# Side-chain replacements in a minibinder for ribosomal protein L13

The target is bacterial 50S ribosomal protein L13.

Target sequence: MKLAKLKAMNKDTTIHTIDATDKKLGRLASEISTLLLGKNKPEFQKHIATAIKVQIVNASQLSIDQKKLKEKEYVRYTGYPGGLRKEPLEHLVKRHGYSEALRRAVYGMLPSNKLRAVRMKNLFIEE

Starting binder sequence: PDFSGYSREELLRMRETYEGNLDFMAFLASDDYLKDASPEEVAMIKQVLAEMIAEYDALLAVLAQ

Co-folded model of the target and the binder:
């Protein structure tokens, strides 16, 4: 067993649980992004990135004001060539739930590097 | 991941979470989204997607018991 795998197997996973009830979408997404980044070393590795997990409960109870629901736009995949469209947050929530809105907000706040997808794997959202 | 030790109710909640995360990772892995990403980020997204598929299949196997 390689040293990096052994260290990951011997470390306790840190789990942060947050109740989304009455929290604002953008504020919660910023908090989640900060937790997923943690106090990690500058040379962060994949196995260290998997040591921090964030669990969100009651995502359907998020507080999203009506102006944001109608004005904020998100990319929608249509399946056609050149097929990314924009849709209002309201439509995204209706089609895919509050969890997808939260995932997209967090993804947009995480640094654009090779570890972003690994960090998103550590985000668990329950409606 | 080790799915032993969870109640059936917990496993069903995990299944919903995995399904949502898989849908999101598949969206990220679309050619239109990734066309401007670095080769390293593209490779990592595809690797994470494959890992999540394997974990999801393992979860479903436990739920089938």
């Amino acid at each position: 067993m390689k040293l990096a795998k052994l260290k990951a197997m011997n470390k306790d996973t840190t789990i942060h649980t947050i109740d989304a009830t009455d929290k604002k979408l953008g504020r919660l997404a910023s908090e989640i992004s900060t937790l997923l980044l943690g106090k990690n070393k500058p040379e962060f590795q994949k196995h260290i990135a998997t040591a921090i997990k964030v669990q969100i409960v009651n995502a359907s109870q998020l507080s999203i004001d009506q102006k944001k629901l109608k004005e904020k736009e998100y990319v929608r995949y249509t399946g056609y060539p050149g097929g990314l469209r924009k849709e209002p947050l309201e439509h995204l929530v209706k089609r895919h739930g509050y969890s997808e809105a939260l995932r997209r907000a967090v993804y947009g706040m995480l640094p654009s590097n090779k570890l972003r997808a690994v960090r998103m794997k550590n985000l668990f959202i329950e409606e | 991941p080790d799915f032993s030790g969870y109640s059936r109710e917990e496993l069903l909640r995990m299944r919903e979470t995995y399904e949502g995360n898989l849908d999101f990772m598949a969206f990220l892995a679309s050619d239109d989204y990734l066309k401007d990403a670095s080769p390293e980020e593209v490779a990592m997204i595809k690797q994470v997607l494959a890992e999540m598929i394997a974990e999801y299949d393992a979860l479903l196997a436990v739920l089938a018991q």

All structures, and all judgments of whether binding rises, falls or holds, are computed rather than measured.

## 1. Leu28Phe and Ser30Glu

In the binder's first helix, Leu28 packs against target Tyr107, while Ser30 grazes target Tyr77. Relative to the starting design, these replacements make the predicted interaction much weaker. No reliable binding arrangement emerges. A rigid phenyl ring may fit beside Tyr107 less well than leucine, though the added charge could also contribute.

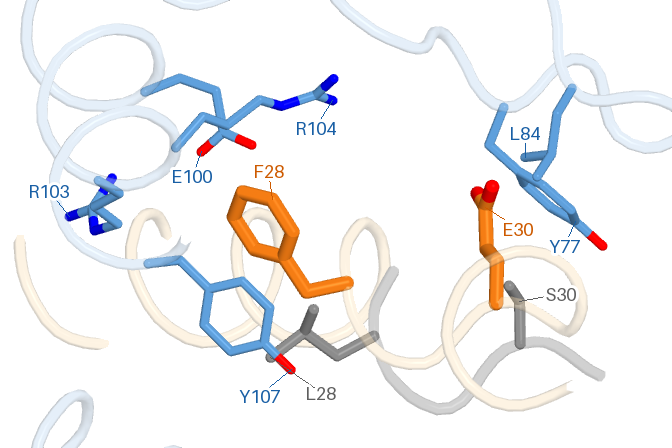
Leu28Phe and Ser30Glu are overlaid on the earlier pose near target Tyr77 and Tyr107, with old side chains gray, new ones orange and target residues blue. These views use one predicted model apiece and draw its polar contacts as dashes; the description keeps to bonds found in a majority of the models.

## 2. Gly20Trp and Val48Asp

Binder Gly20 lightly touches target Glu100 and Arg103; Val48, in the second helix, rests against target Ala117, Val118 and Lys121. Predicted binding after these replacements is weaker than for the starting design. The binder's placement becomes uncertain. Crowding by tryptophan and partial burial of a carboxylate are both plausible causes.

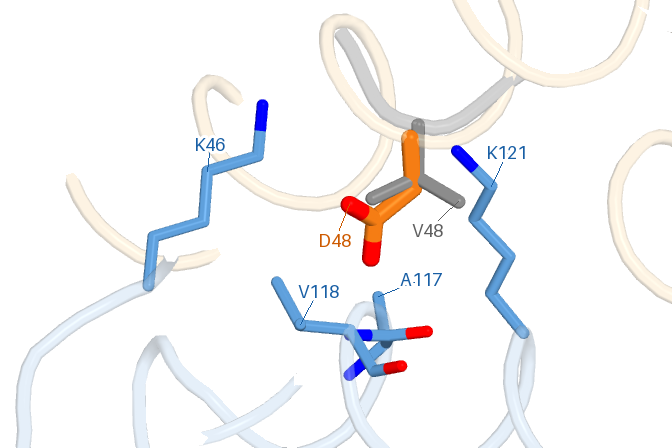
Val48Asp is overlaid on the earlier pose beside target Ala117, Val118 and Lys121.

## 3. Thr17Tyr and Tyr33Leu

Thr17, in the binder's first helix, meets target Phe124, and loop residue Tyr33 meets target Tyr107. With both replacements in place, modelled binding falls sharply. No dependable complex is available to explain why, although tyrosine may be too large for threonine's place.

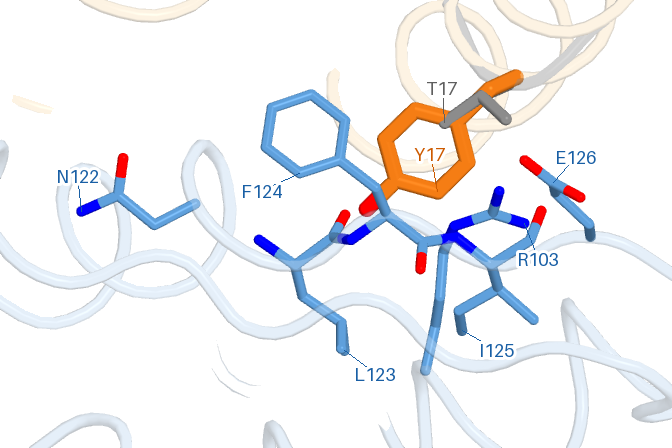
Thr17Tyr is superimposed on the earlier pose near target Arg103 and Phe124.

## 4. Phe24Ala and Glu55Leu

Binder Phe24, in the first helix, lies among target Arg103, Arg104, Tyr107 and Met120. Glu55, in the second, forms a salt bridge with target Lys121. The pair seems to hurt predicted binding badly, and the binder finds no well-defined position. Alanine probably leaves a cavity, while leucine cannot pair with a charge.

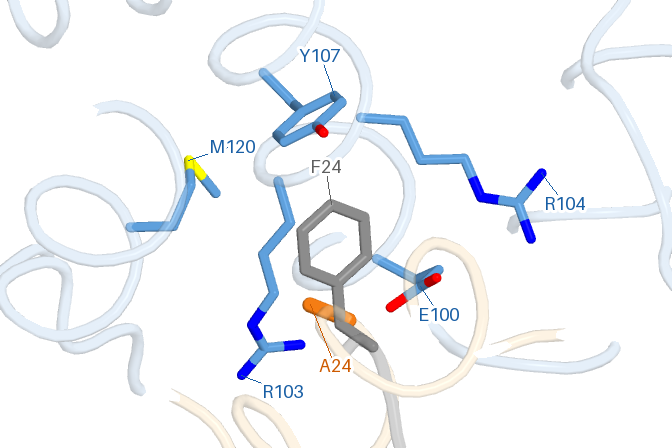
Phe24Ala is overlaid on the earlier pose among target Arg103, Arg104, Tyr107 and Met120.

## 5. Phe24Ile and Met52Arg

This variant changes the same binder ring along with Met52, which leans on target Lys121 from the second helix. Relative to the starting design, still the current lead, the replacements weaken the computed interaction. The resulting geometry is uncertain. Branched isoleucine may be a poor substitute for a flat ring, and arginine may repel Lys121.

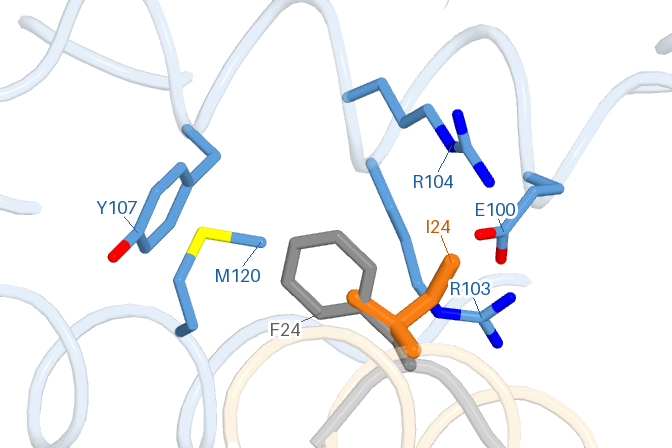
Phe24Ile is superimposed on the earlier pose near target Arg103, Tyr107 and Met120.

## 6. Asp23Gly and Phe27Arg

In the binder's first helix, Asp23 has no persistent target contact, while Phe27 touches target Val75, Tyr77 and Arg104. Predicted binding after these replacements is much stronger, and the variant becomes the current lead.

Arg27 lies against target His96 and forms a salt bridge with target Glu100, despite the nearby positive charge of Arg104. The binder shifts: its Phe24 gains contact with Glu100, its Glu41 hydrogen-bonds to target Ser112, and its Tyr33 leaves target Tyr107. The new charge pair is a likely contributor, but Gly23, though it makes no lasting contact, may also matter.

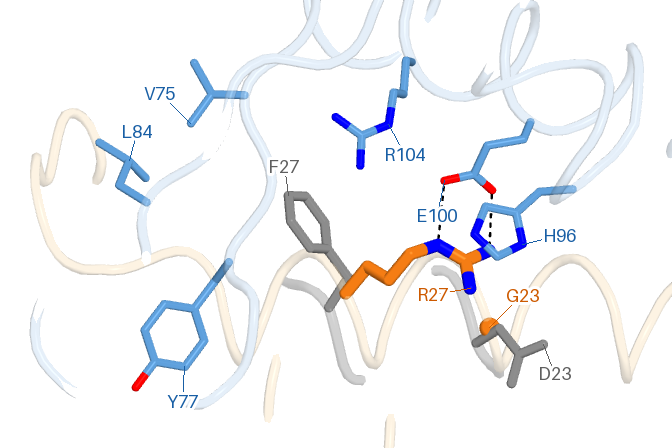
Phe27Arg and Asp23Gly appear with target Tyr77, His96, Glu100 and Arg104.

## 7. Arg13Lys and Phe24Val

Binder Arg13, in the first helix, brushes target Glu126, and Phe24 sits among target Glu100, Arg103, Arg104, Tyr107 and Met120. With these replacements in place, predicted binding drops far below that of the current lead. No convincing complex forms. Valine probably fills too little of the ring's space, although the lysine's effect cannot be separated.

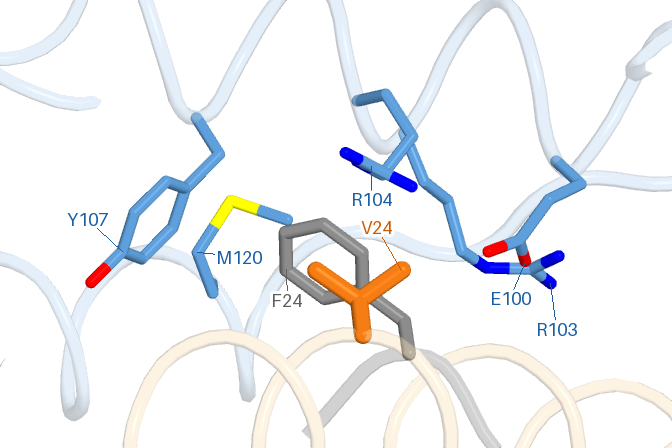
Phe24Val is shown among target Glu100, Arg103, Arg104, Tyr107 and Met120.

## 8. Tyr33Arg and Met52Leu

Binder Tyr33 now rests on target Tyr77, and Met52 on target Lys121. The replacements seem to help predicted binding, and both are carried forward. Leu52 keeps the Lys121 contact, perhaps with less flexibility to lose than methionine. Arg33 approaches the like charge of target Arg104, which does not explain the gain.

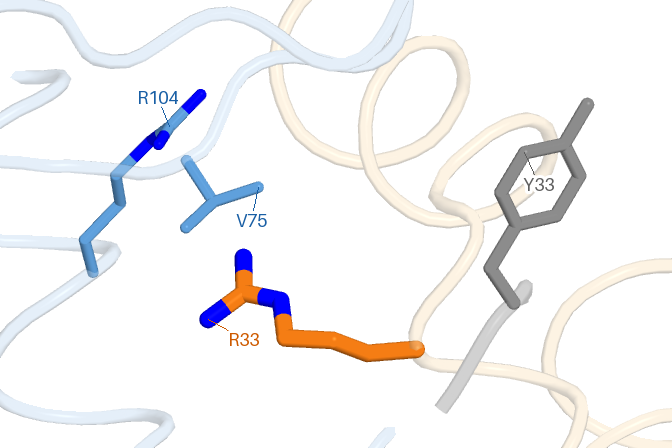
Tyr33Arg is shown near target Val75 and Arg104, with the old binder overlaid on the new pose.

## 9. Leu28Trp and Glu41Met

Binder Leu28 contacts target Tyr107. From the second helix, Glu41 hydrogen-bonds to target Tyr107 and Ser112, touches Asn113 and Lys114, and forms a salt bridge with Arg116. Relative to the current lead, this pair makes the modelled interaction weaker.

Trp28 still meets Tyr107, and Met41 retains the packing against Asn113 and Lys114. The hydrogen bonds and salt bridge disappear, however, which suggests that this polar site needs a carboxylate as well as bulk.

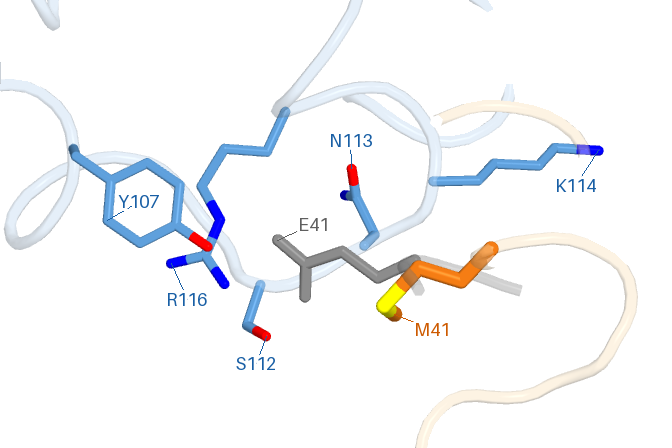
Glu41Met is shown beside target Tyr107, Ser112, Asn113, Lys114 and Arg116.

## 10. Tyr18Phe and Leu28Phe

Tyr18, in the binder's first helix, makes no consistent target contact; Leu28 adjoins target Tyr107. Computed binding after these replacements is much weaker. Phe28 still touches Tyr107 and Phe18 gains no partner, so the contacts leave the loss unexplained. Every variant with an aromatic residue at position 28 fares worse, but each carries a second replacement.

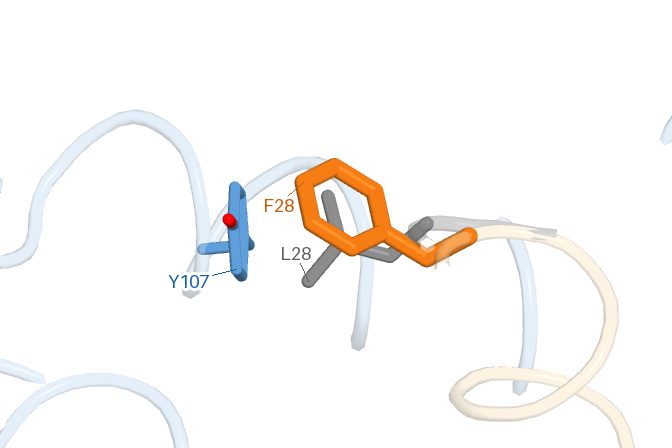
Leu28Phe is shown next to target Tyr107.

## 11. Asn21Asp and Glu55Asp

Binder Asn21, in the first helix, hydrogen-bonds to target Arg103, and Glu55 pairs with target Lys121. With both aspartates in place, predicted binding falls steeply. The binder adopts a different pose, with Asp21 against target Leu84 and Asp55 hydrogen-bonded to target Tyr77. An added charge at one position or a shorter reach at the other may disfavor the original arrangement.

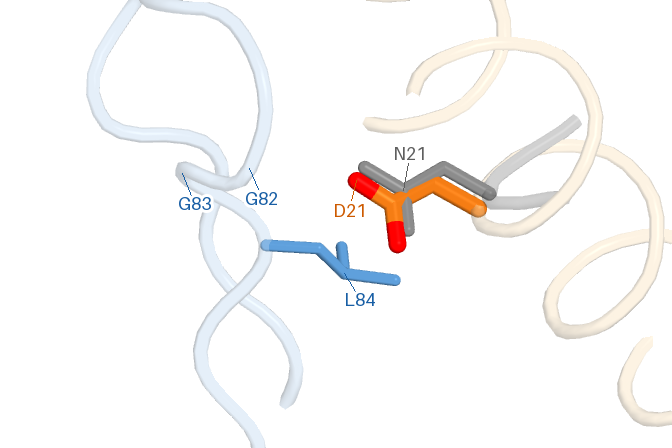
Asn21Asp is shown near target Gly82, Gly83 and Leu84, with the old binder overlaid on the new pose.

## 12. Phe24Tyr

This replacement adds a hydroxyl to the binder ring surrounded by target Glu100, Arg103, Arg104, Tyr107 and Met120. It seems to hurt predicted binding. Tyr24 keeps all those neighbors, and binder Arg13 gains contact with target Ala4. The hydroxyl may be stripped of water without finding a compensating hydrogen bond.

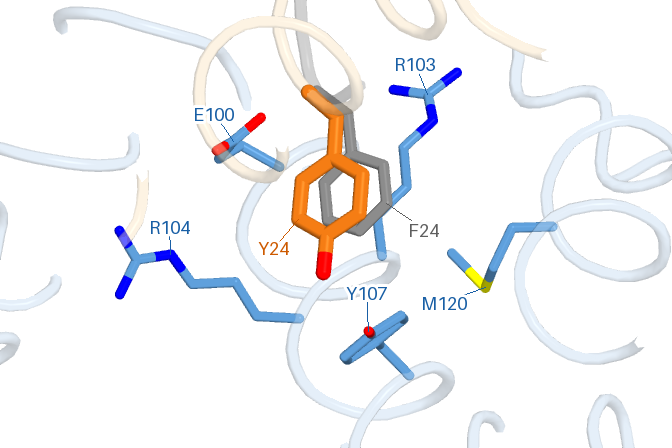
Phe24Tyr appears among target Glu100, Arg103, Arg104, Tyr107 and Met120.

## 13. Tyr6His and Arg27Tyr

Binder loop residue Tyr6 touches target Ala4 and Lys7 and hydrogen-bonds to the Ala4 backbone. Binder Arg27 engages target His96 and Glu100. Relative to the current lead, the replacements make the predicted interaction far weaker.

The binder shifts, leaving His6 against target Leu6 and Tyr27 against target Val75 and Arg104. Losing the Glu100 salt bridge is a plausible cause, consistent with variant 6, but the backbone hydrogen bond is lost too.

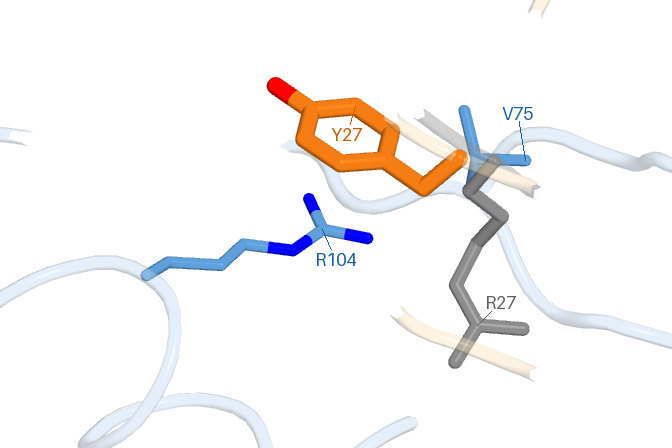
Arg27Tyr is shown near target Val75 and Arg104, with the old binder overlaid on the new pose.

## 14. Ile45Val

Ile45, in the binder's second helix, makes only glancing contact with target Tyr107 and Ala117. Predicted binding after this replacement is stronger, and the variant becomes the current lead. Val45 merely brushes Ala117, so no new contact accounts for the gain. The smaller side chain may let its neighbors settle more comfortably.

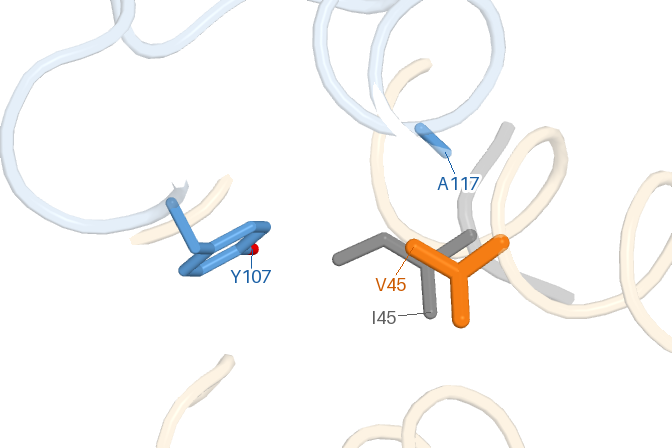
Ile45Val is shown beside target Tyr107 and Ala117.

## 15. Thr17Phe and Val48Glu

Binder Thr17 lies against target Phe124, and Val48 against target Ala117, Val118 and Lys121. With these replacements in place, modelled binding falls sharply, and the binder cannot be placed reliably. As in variants 2 and 3, an acid on a largely nonpolar patch or an oversized ring at position 17 may be responsible.

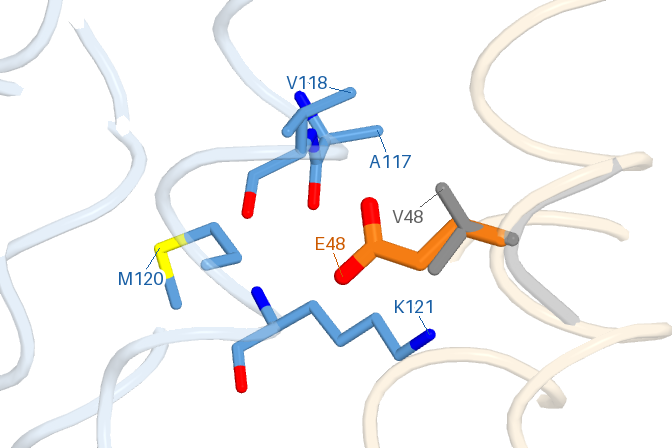
Val48Glu is overlaid on the earlier pose near target Ala117, Val118 and Lys121.

## 16. Gly20Trp

In the current lead, binder Gly20 just reaches target Arg103. Tryptophan here seems to hurt predicted binding severely, and no trustworthy pose remains. Unlike in variant 2, the loss belongs to this replacement alone. The helix probably passes too close to the target to admit an indole ring.

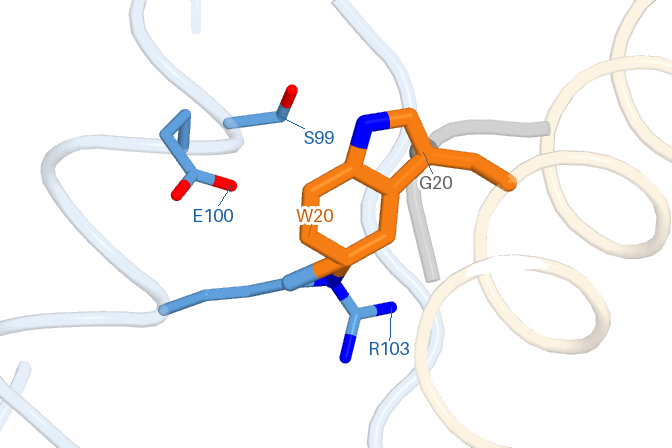
Gly20Trp is shown near target Ser99, Glu100 and Arg103.

## The resulting design and the target's preferences

Variant 14 is the best overall. It carries Asp23Gly, Phe27Arg, Tyr33Arg, Ile45Val and Met52Leu, and is predicted to bind much more strongly than the starting design.

Final binder sequence: PDFSGYSREELLRMRETYEGNLGFMARLASDDRLKDASPEEVAMVKQVLAELIAEYDALLAVLAQ

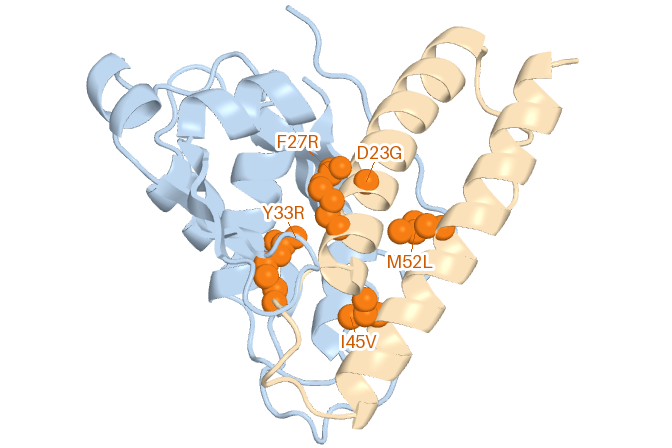
The final complex has the target in pale blue, the binder in pale orange and side chains that differ from the start as orange spheres.

Along the binder's first helix, the predictions favor phenylalanine at position 24, set among target Glu100, Arg103, Arg104, Tyr107 and Met120. Tyrosine does worse there, as does each paired variant with an aliphatic substitute. The favored design surrounds this ring with Thr17 on target Phe124, a space-saving Gly20, and Leu28 on target Tyr107. Its neutral Asn21 now hydrogen-bonds to the target Met120 backbone, and its Arg27 engages target His96 and Glu100.

Along the second helix, the predictions favor compact nonpolar side chains flanked by glutamates. Binder Val48 covers target Ala117 and Val118, Leu52 meets target Lys121, and valine is preferred to isoleucine at position 45. Binder Glu41 reaches target Tyr107, Ser112 and Arg116, while binder Glu51 and Glu55 pair with Lys121.

The predictions argue directly against tryptophan at binder position 20. More tentatively, because those replacements come in pairs, they disfavor aromatic rings at 17, 27 and 28, acids at 21 and 48, arginine at 52, and removing or shortening the glutamate side chains that form salt bridges from 41 and 55.